The target is the bacterial Activator of Hsp90 ATPase homologue 1/2-like C-terminal domain-containing protein: MRSTINKTIVLPAKADQLFRMYLDADVHAAFTGAPARVSDVAGAPFEAFGGLLKGTMLSVIKPRLIVQSWRSVNFADDAPDSTLILSFSDEDGEGRIDLVHVDVPENDYQGVTGGWDSRYFEPWLSYLQNN

The starting binder is a 122-residue nanobody (VHH): QVQLQESGGGLVQAGGSLRLSCTTSGFTSSIARISWFRQAPGEEREFVGAILTSTGTLYYADSVKGRFTISRDNAKNTFYLQMNSLKTEDTAVYYCAARAYLRRRSGGYDYWGQGTQVTVSS

Co-folded model of the target and the binder:
Amino acid sequence: MRSTINKTIVLPAKADQLFRMYLDADVHAAFTGAPARVSDVAGAPFEAFGGLLKGTMLSVIKPRLIVQSWRSVNFADDAPDSTLILSFSDEDGEGRIDLVHVDVPENDYQGVTGGWDSRYFEPWLSYLQNN
Amino acid sequence: QVQLQESGGGLVQAGGSLRLSCTTSGFTSSIARISWFRQAPGEEREFVGAILTSTGTLYYADSVKGRFTISRDNAKNTFYLQMNSLKTEDTAVYYCAARAYLRRRSGGYDYWGQGTQVTVSS
């Protein structure tokens, strides 16, 4: 069984800044606290947390939309990758991210759902408020 | 968990002034905006004004522009609604509400105070 995660969050930065932060490998690593490999080039590999997360950048529409494949080390070896969609927009002068993460396997669904908050959005908010 | 508590309501003569306070506690760094609403008996809740916590940007309903001012005191985790030139139609229960950065779907407010009564006599 595979499920979809939906999240909407607002952060204290403009949408185009949030978009650039996600796609800049050094900044991505700084706010998550772990090594990252990411770029805005379609077809390029994606890695986060020193390889615990992997995928491929599928479509990058600056400064609005990121579509990528995505898997964690907890996906079964023969499981297909999930698909992550991040949509960036401004709301009242601050950046809004709408996350749609489809085809997440059941065995990792709770971990991935919680991980978006604990490993990405909470550290991202803290980073923005301290820098 | 964010908590909000309003205070400073009371009885005031038309033309007078009153300052309401909204004291915040809990994970207050998660608050993206604070808004004031009011509700008279038998009426729908009405937006009064708001402040964005990151920039200090202010918004006011047309009915209160020029008369009401929102401000904050970060040291006290408190937001203020200064109400001047009060009219009898300002009589209502006033609420502060907070919208959080994280875990929002869309619109609405995540946290509400219990309200404070403002009564403007002629």

Residues are numbered sequentially along each chain, not by an antibody scheme. The site on the target comprises a strand and adjoining loop (T8 to P12), a helical surface (D117, F121, E122, L125, Q129) and a charged patch (E91, D92, E94, R96). The nanobody's CDR3 loop pairs with the strand and reaches the helical surface, while all three CDRs meet the charged patch. All structures and binding outcomes described here are computed, not measured in a laboratory.

The first variant combines L102I and R103H in CDR3. L102 rests against target I9, F121, E122 and L125, while R103 forms a salt bridge with target D117 but lies near the like-charged target K7. The prediction for the pair is that binding is up, and both swaps are kept. I102 retains those contacts except I9, and H103 hydrogen-bonds to target D117 and E122. Relief of charge repulsion may contribute, although this variant cannot separate the two swaps.

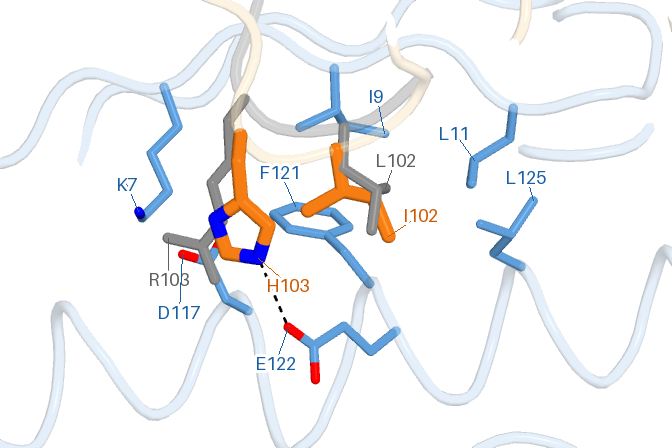
L102I and R103H beside target K7, I9, D117, F121, E122 and L125, with old side chains gray, new ones orange and target residues blue. The close-ups each come from a single predicted structure, whose polar contacts are dashed; a bond that most other predictions lack is treated as absent in the text.

In CDR2, Y59F replaces a tyrosine that touches target D92 and hydrogen-bonds to its backbone. The swap is predicted to be an improvement and is carried forward. F59 still lies against D92, suggesting that the ring suffices and the hydroxyl does not repay the cost of shedding its water.

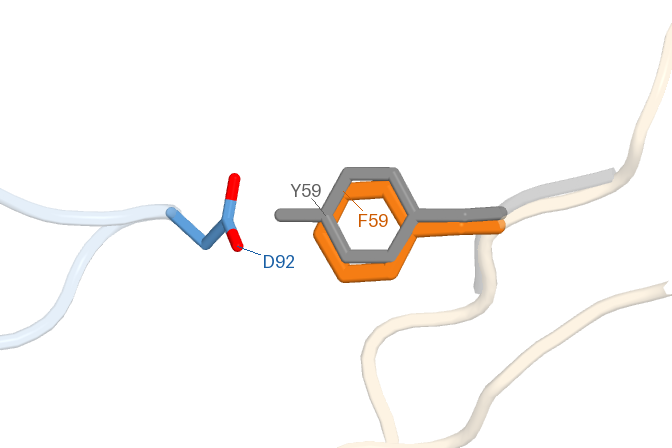
Y59F beside target D92.

T55S alters a CDR2 residue with no stable target contact. Once it is introduced, the nanobody becomes a tighter binder in the model, and S55 stays. The serine makes no stable contact either. Elsewhere, binder I102 gains contact with target D117 and binder S54 loses its hydrogen bond to target E94, but neither change clearly explains the gain.

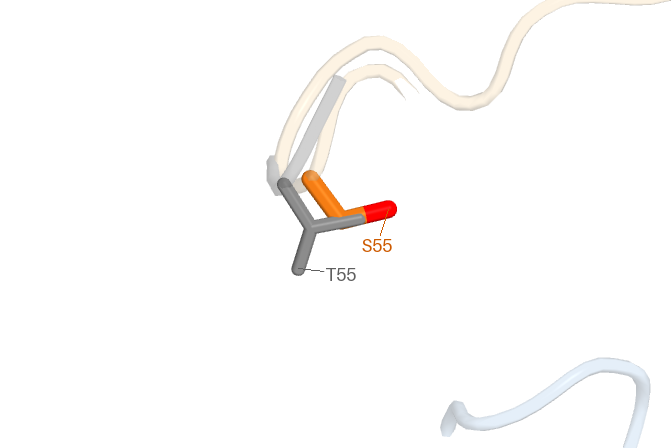
T55S, with no target residue near enough to draw.

H103R restores arginine where histidine, in the model of the current running best, has no persistent contact. Computation places the variant below the running best, so H103 remains. R103 makes a backbone hydrogen bond with target T8 and a salt bridge with target E91, but also approaches target R96. As in the starting design, arginine here has a positive neighbor, which may outweigh its new bonds.

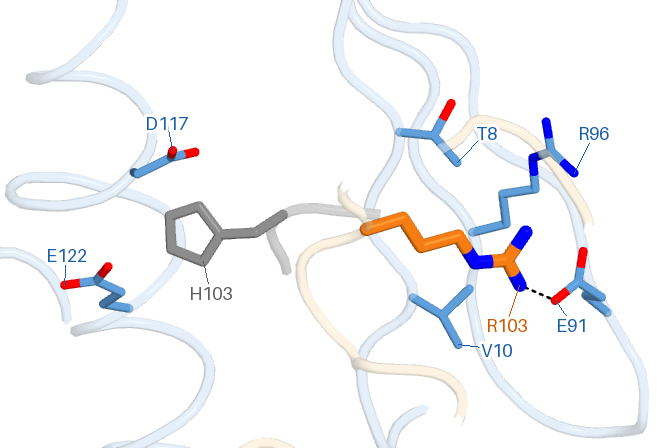
H103R with target T8, V10, E91, R96, D117 and E122.

The next variant pairs F59V with Y101V. F59 touches target D92, while Y101 in CDR3 bonds backbone to backbone with target V10 and covers V10, L11, P12 and L125. Predicted binding is sharply down, and both swaps are dropped. The model cannot place this binder reliably, so no new contacts can be read. Valine probably cannot fill the space of an aromatic ring, though the loss cannot be assigned to either position.

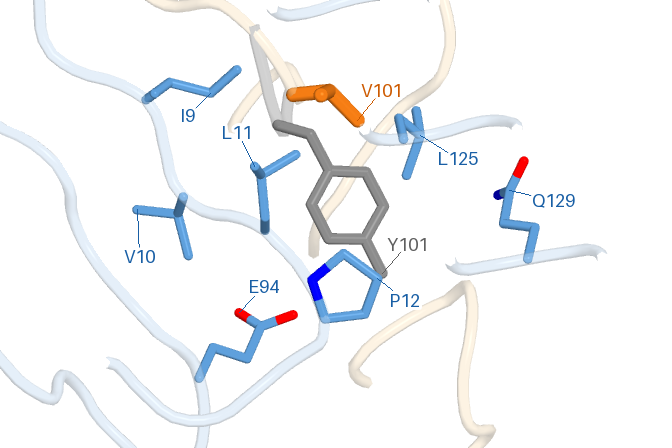
Y101V with target V10, L11, P12, L125 and their neighbors.

G107E puts an acidic side chain on a CDR3 glycine that has no lasting contact with the target. This is likely an improvement, by the prediction, and it joins the running best. E107 forms a salt bridge with target R96, plausibly adding an anchor at the basic residue of an otherwise acidic patch.

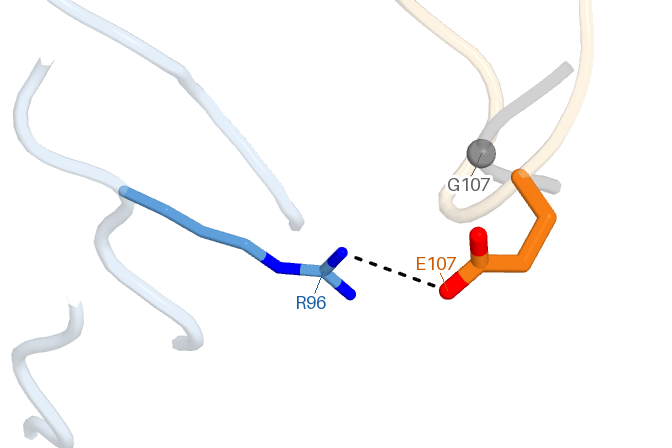
G107E beside target R96.

I102Q changes the residue nestled among target I9, F121, E122 and L125. With glutamine introduced, the nanobody is expected to bind far more weakly, and I102 is retained. No dependable bound arrangement emerges. A polar amide is presumably costly to bury against this largely hydrophobic surface.

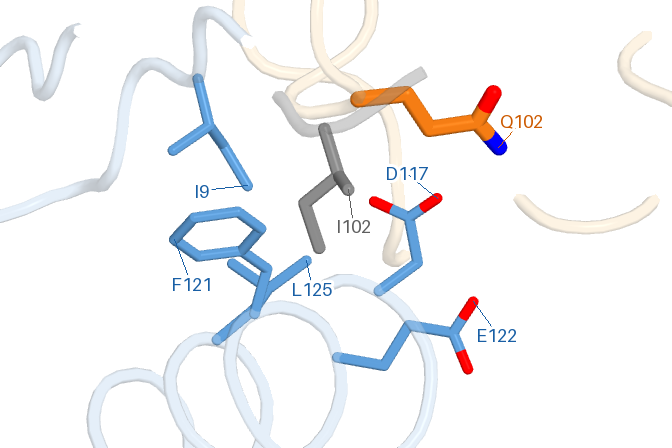
I102Q among target I9, D117, F121, E122 and L125.

In CDR2, L52M replaces a leucine that now leans on target E94. The prediction puts it about level with the running best, which keeps L52. M52 touches both target D92 and E94, while binder F59 loses contact with D92, so one contact may simply be traded for another.

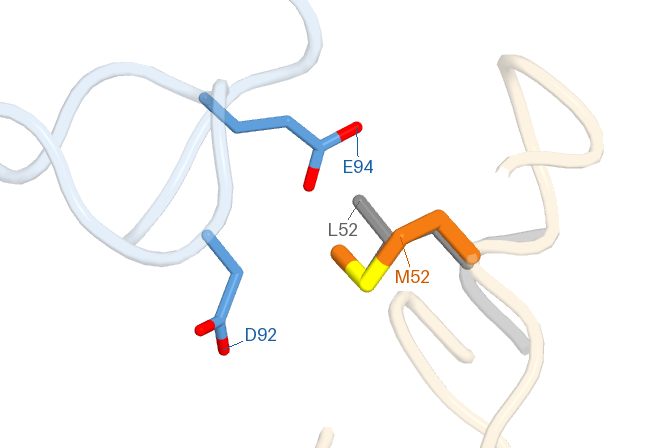
L52M beside target D92 and E94.

A100L enlarges a CDR3 residue that only grazes target V10. The computed call is that binding is up, and the swap is adopted. L100 also just brushes V10, and binder S29 loses its backbone hydrogen bond to target Q129. The contacts do not explain the gain; an effect on loop shape is one possibility.

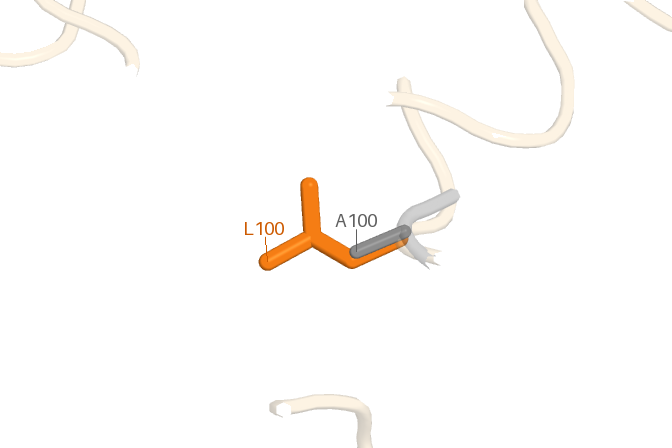
A100L, with no target residue within drawing distance.

E107G removes the side chain that pairs with target R96. It is predicted to be a large setback, and E107 stays. Glycine holds no stable contact, and other links disappear too: binder I102 with target I9, binder H103 with target E122, and the backbone hydrogen bond between binder S106 and target R96. Binder Y101 gains a hydrogen bond to target E94. The spread of losses suggests that the glutamate helps seat much of CDR3.

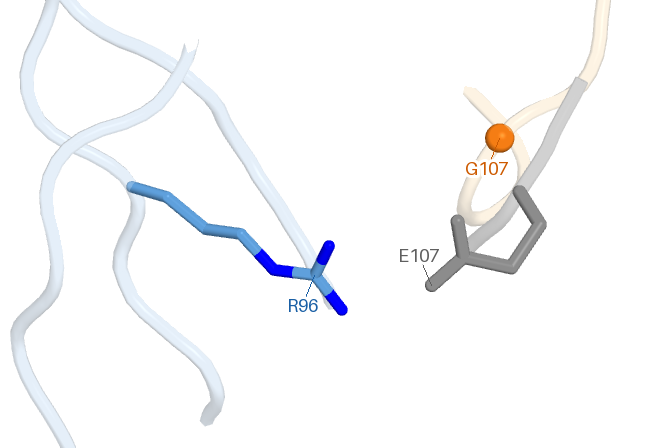
E107G beside target R96.

R33E in CDR1 and R99K in CDR3 together replace arginines that form salt bridges with target D92 and E91, respectively. Once both are introduced, the nanobody becomes a much weaker binder in the prediction, and neither is kept. Its position on the target is uncertain. Glutamate facing D92 would be repulsive, and lysine may not reproduce arginine's bonding geometry, but their separate effects are unknown.

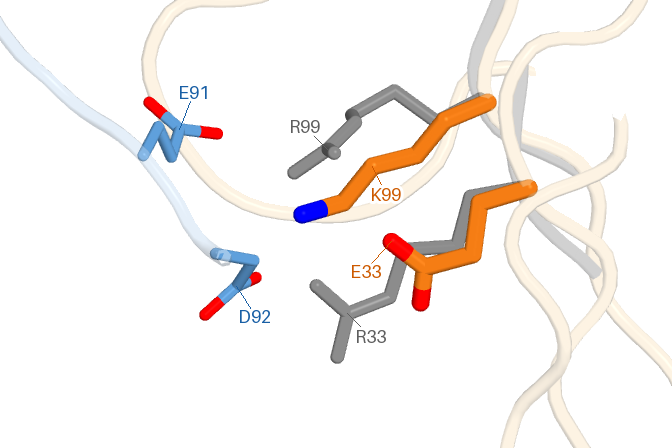
R33E and R99K with target E91 and D92.

I102L returns leucine to a position where isoleucine touches target I9, D117, F121, E122 and L125. The model ranks it far below the running best, and it is discarded. L102 keeps all these contacts but D117. Hydrogen bonds from binder H103 to target D117 and from binder S106 to target R96 vanish, while binder Y101 gains packing and a hydrogen bond with target E94. Since the two side chains are equal in size, isoleucine's branching near the backbone probably matters for how the loop sits.

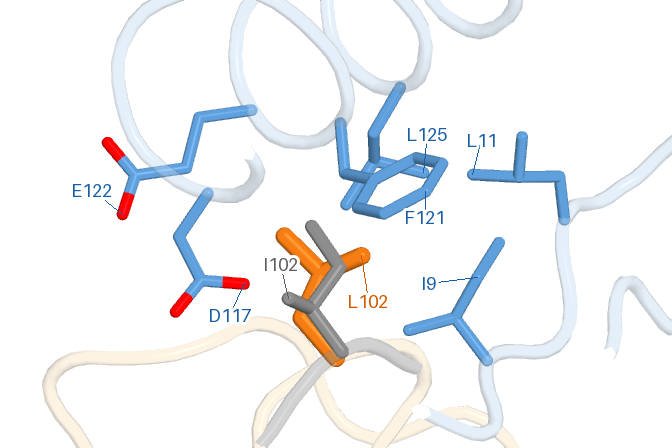
I102L among target I9, L11, D117, F121, E122 and L125.

Another variant combines I102T, at the same hydrophobic contact, with E107D, at the salt bridge to target R96. Modelled binding is steeply down, and the running best stands. T102 only skims target I9, F121 and E122, and D107 has no stable partner. Binder R104 loses contact with target I9, binder S106 loses its bond to target R96, and binder Y101 again bonds to target E94. Both new side chains may be too short, and threonine is also more polar, but neither swap is tested alone.

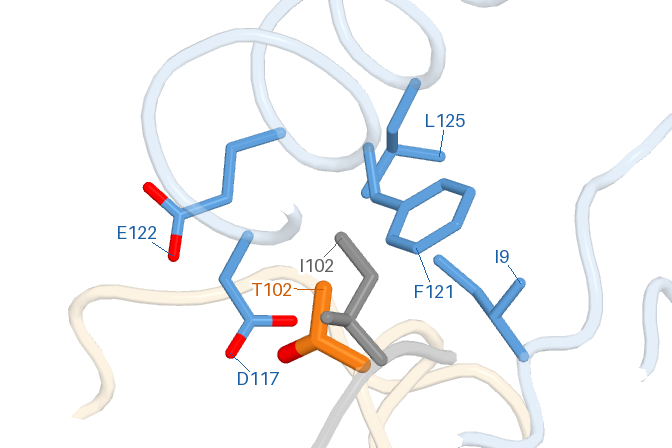
I102T among target I9, D117, F121, E122 and L125.

S106D replaces the CDR3 serine that makes a backbone hydrogen bond with target R96. The prediction marks it as a major setback, so S106 remains. D106 makes no lasting contact, although its charge complements R96. Binder L52 gains contact with target D92, and binder Y101 bonds to target E94. Aspartate may disturb the local backbone or be repelled by nearby target E91.

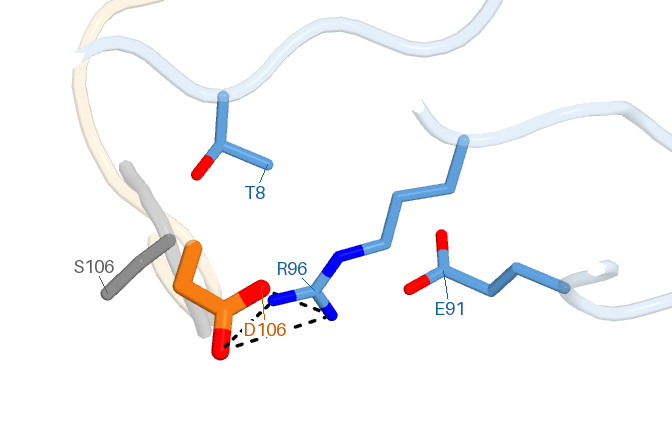
S106D with target T8, E91 and R96.

Y101L changes the tyrosine that pairs with the backbone of target V10 and spans target V10, L11, P12 and L125. With leucine in place, the nanobody is predicted to bind far more weakly, and Y101 is retained. The model finds no trustworthy placement. In line with the earlier variant containing Y101V, hydrophobicity alone seems insufficient, and the broad, flat ring is probably needed.

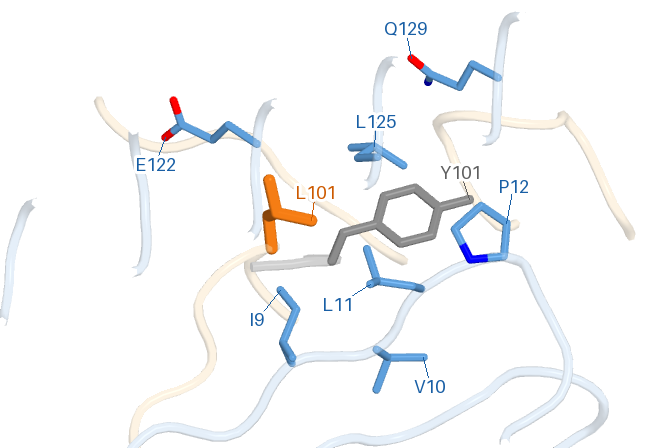
Y101L with target V10, L11, P12, L125 and their neighbors.

The best design overall carries T55S, Y59F, A100L, L102I, R103H and G107E. It has a confidently modelled interface and is predicted to bind far better than the starting nanobody.

Its sequence is: QVQLQESGGGLVQAGGSLRLSCTTSGFTSSIARISWFRQAPGEEREFVGAILTSSGTLFYADSVKGRFTISRDNAKNTFYLQMNSLKTEDTAVYYCAARLYIHRRSEGYDYWGQGTQVTVSS

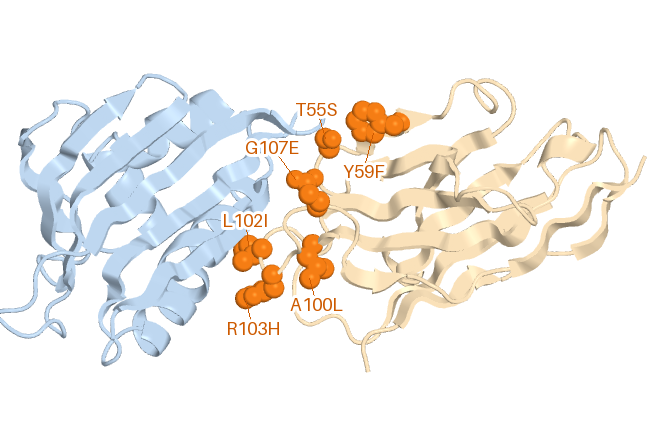
The final complex, with the target pale blue, the binder pale orange and side chains that differ from the start as orange spheres.

Against this target, the predictions favor an interface carried by CDR3. They prefer tyrosine at binder position 101, lying along the target strand, and isoleucine at 102, set between target I9 and the helical surface. Histidine suits 103, near target D117 and E122, while serine at 106 and glutamate at 107 engage target R96. Binder arginines 33, 99 and 104 complement target D92 and E91, and phenylalanine at 59 rests on D92. Serine at 55 and leucine at 100 are also favored, for reasons the contacts leave open.

The predictions disfavor a smaller aliphatic residue at 101, glutamine or even leucine at 102, arginine at 103, aspartate at 106 and glycine at 107, as well as the pairs I102T with E107D and R33E with R99K. They also caution against valuing a hydrogen bond in isolation: the one between binder Y101 and target E94 recurs in variants with much weaker predicted binding, each of which has lost some of its hold on target R96.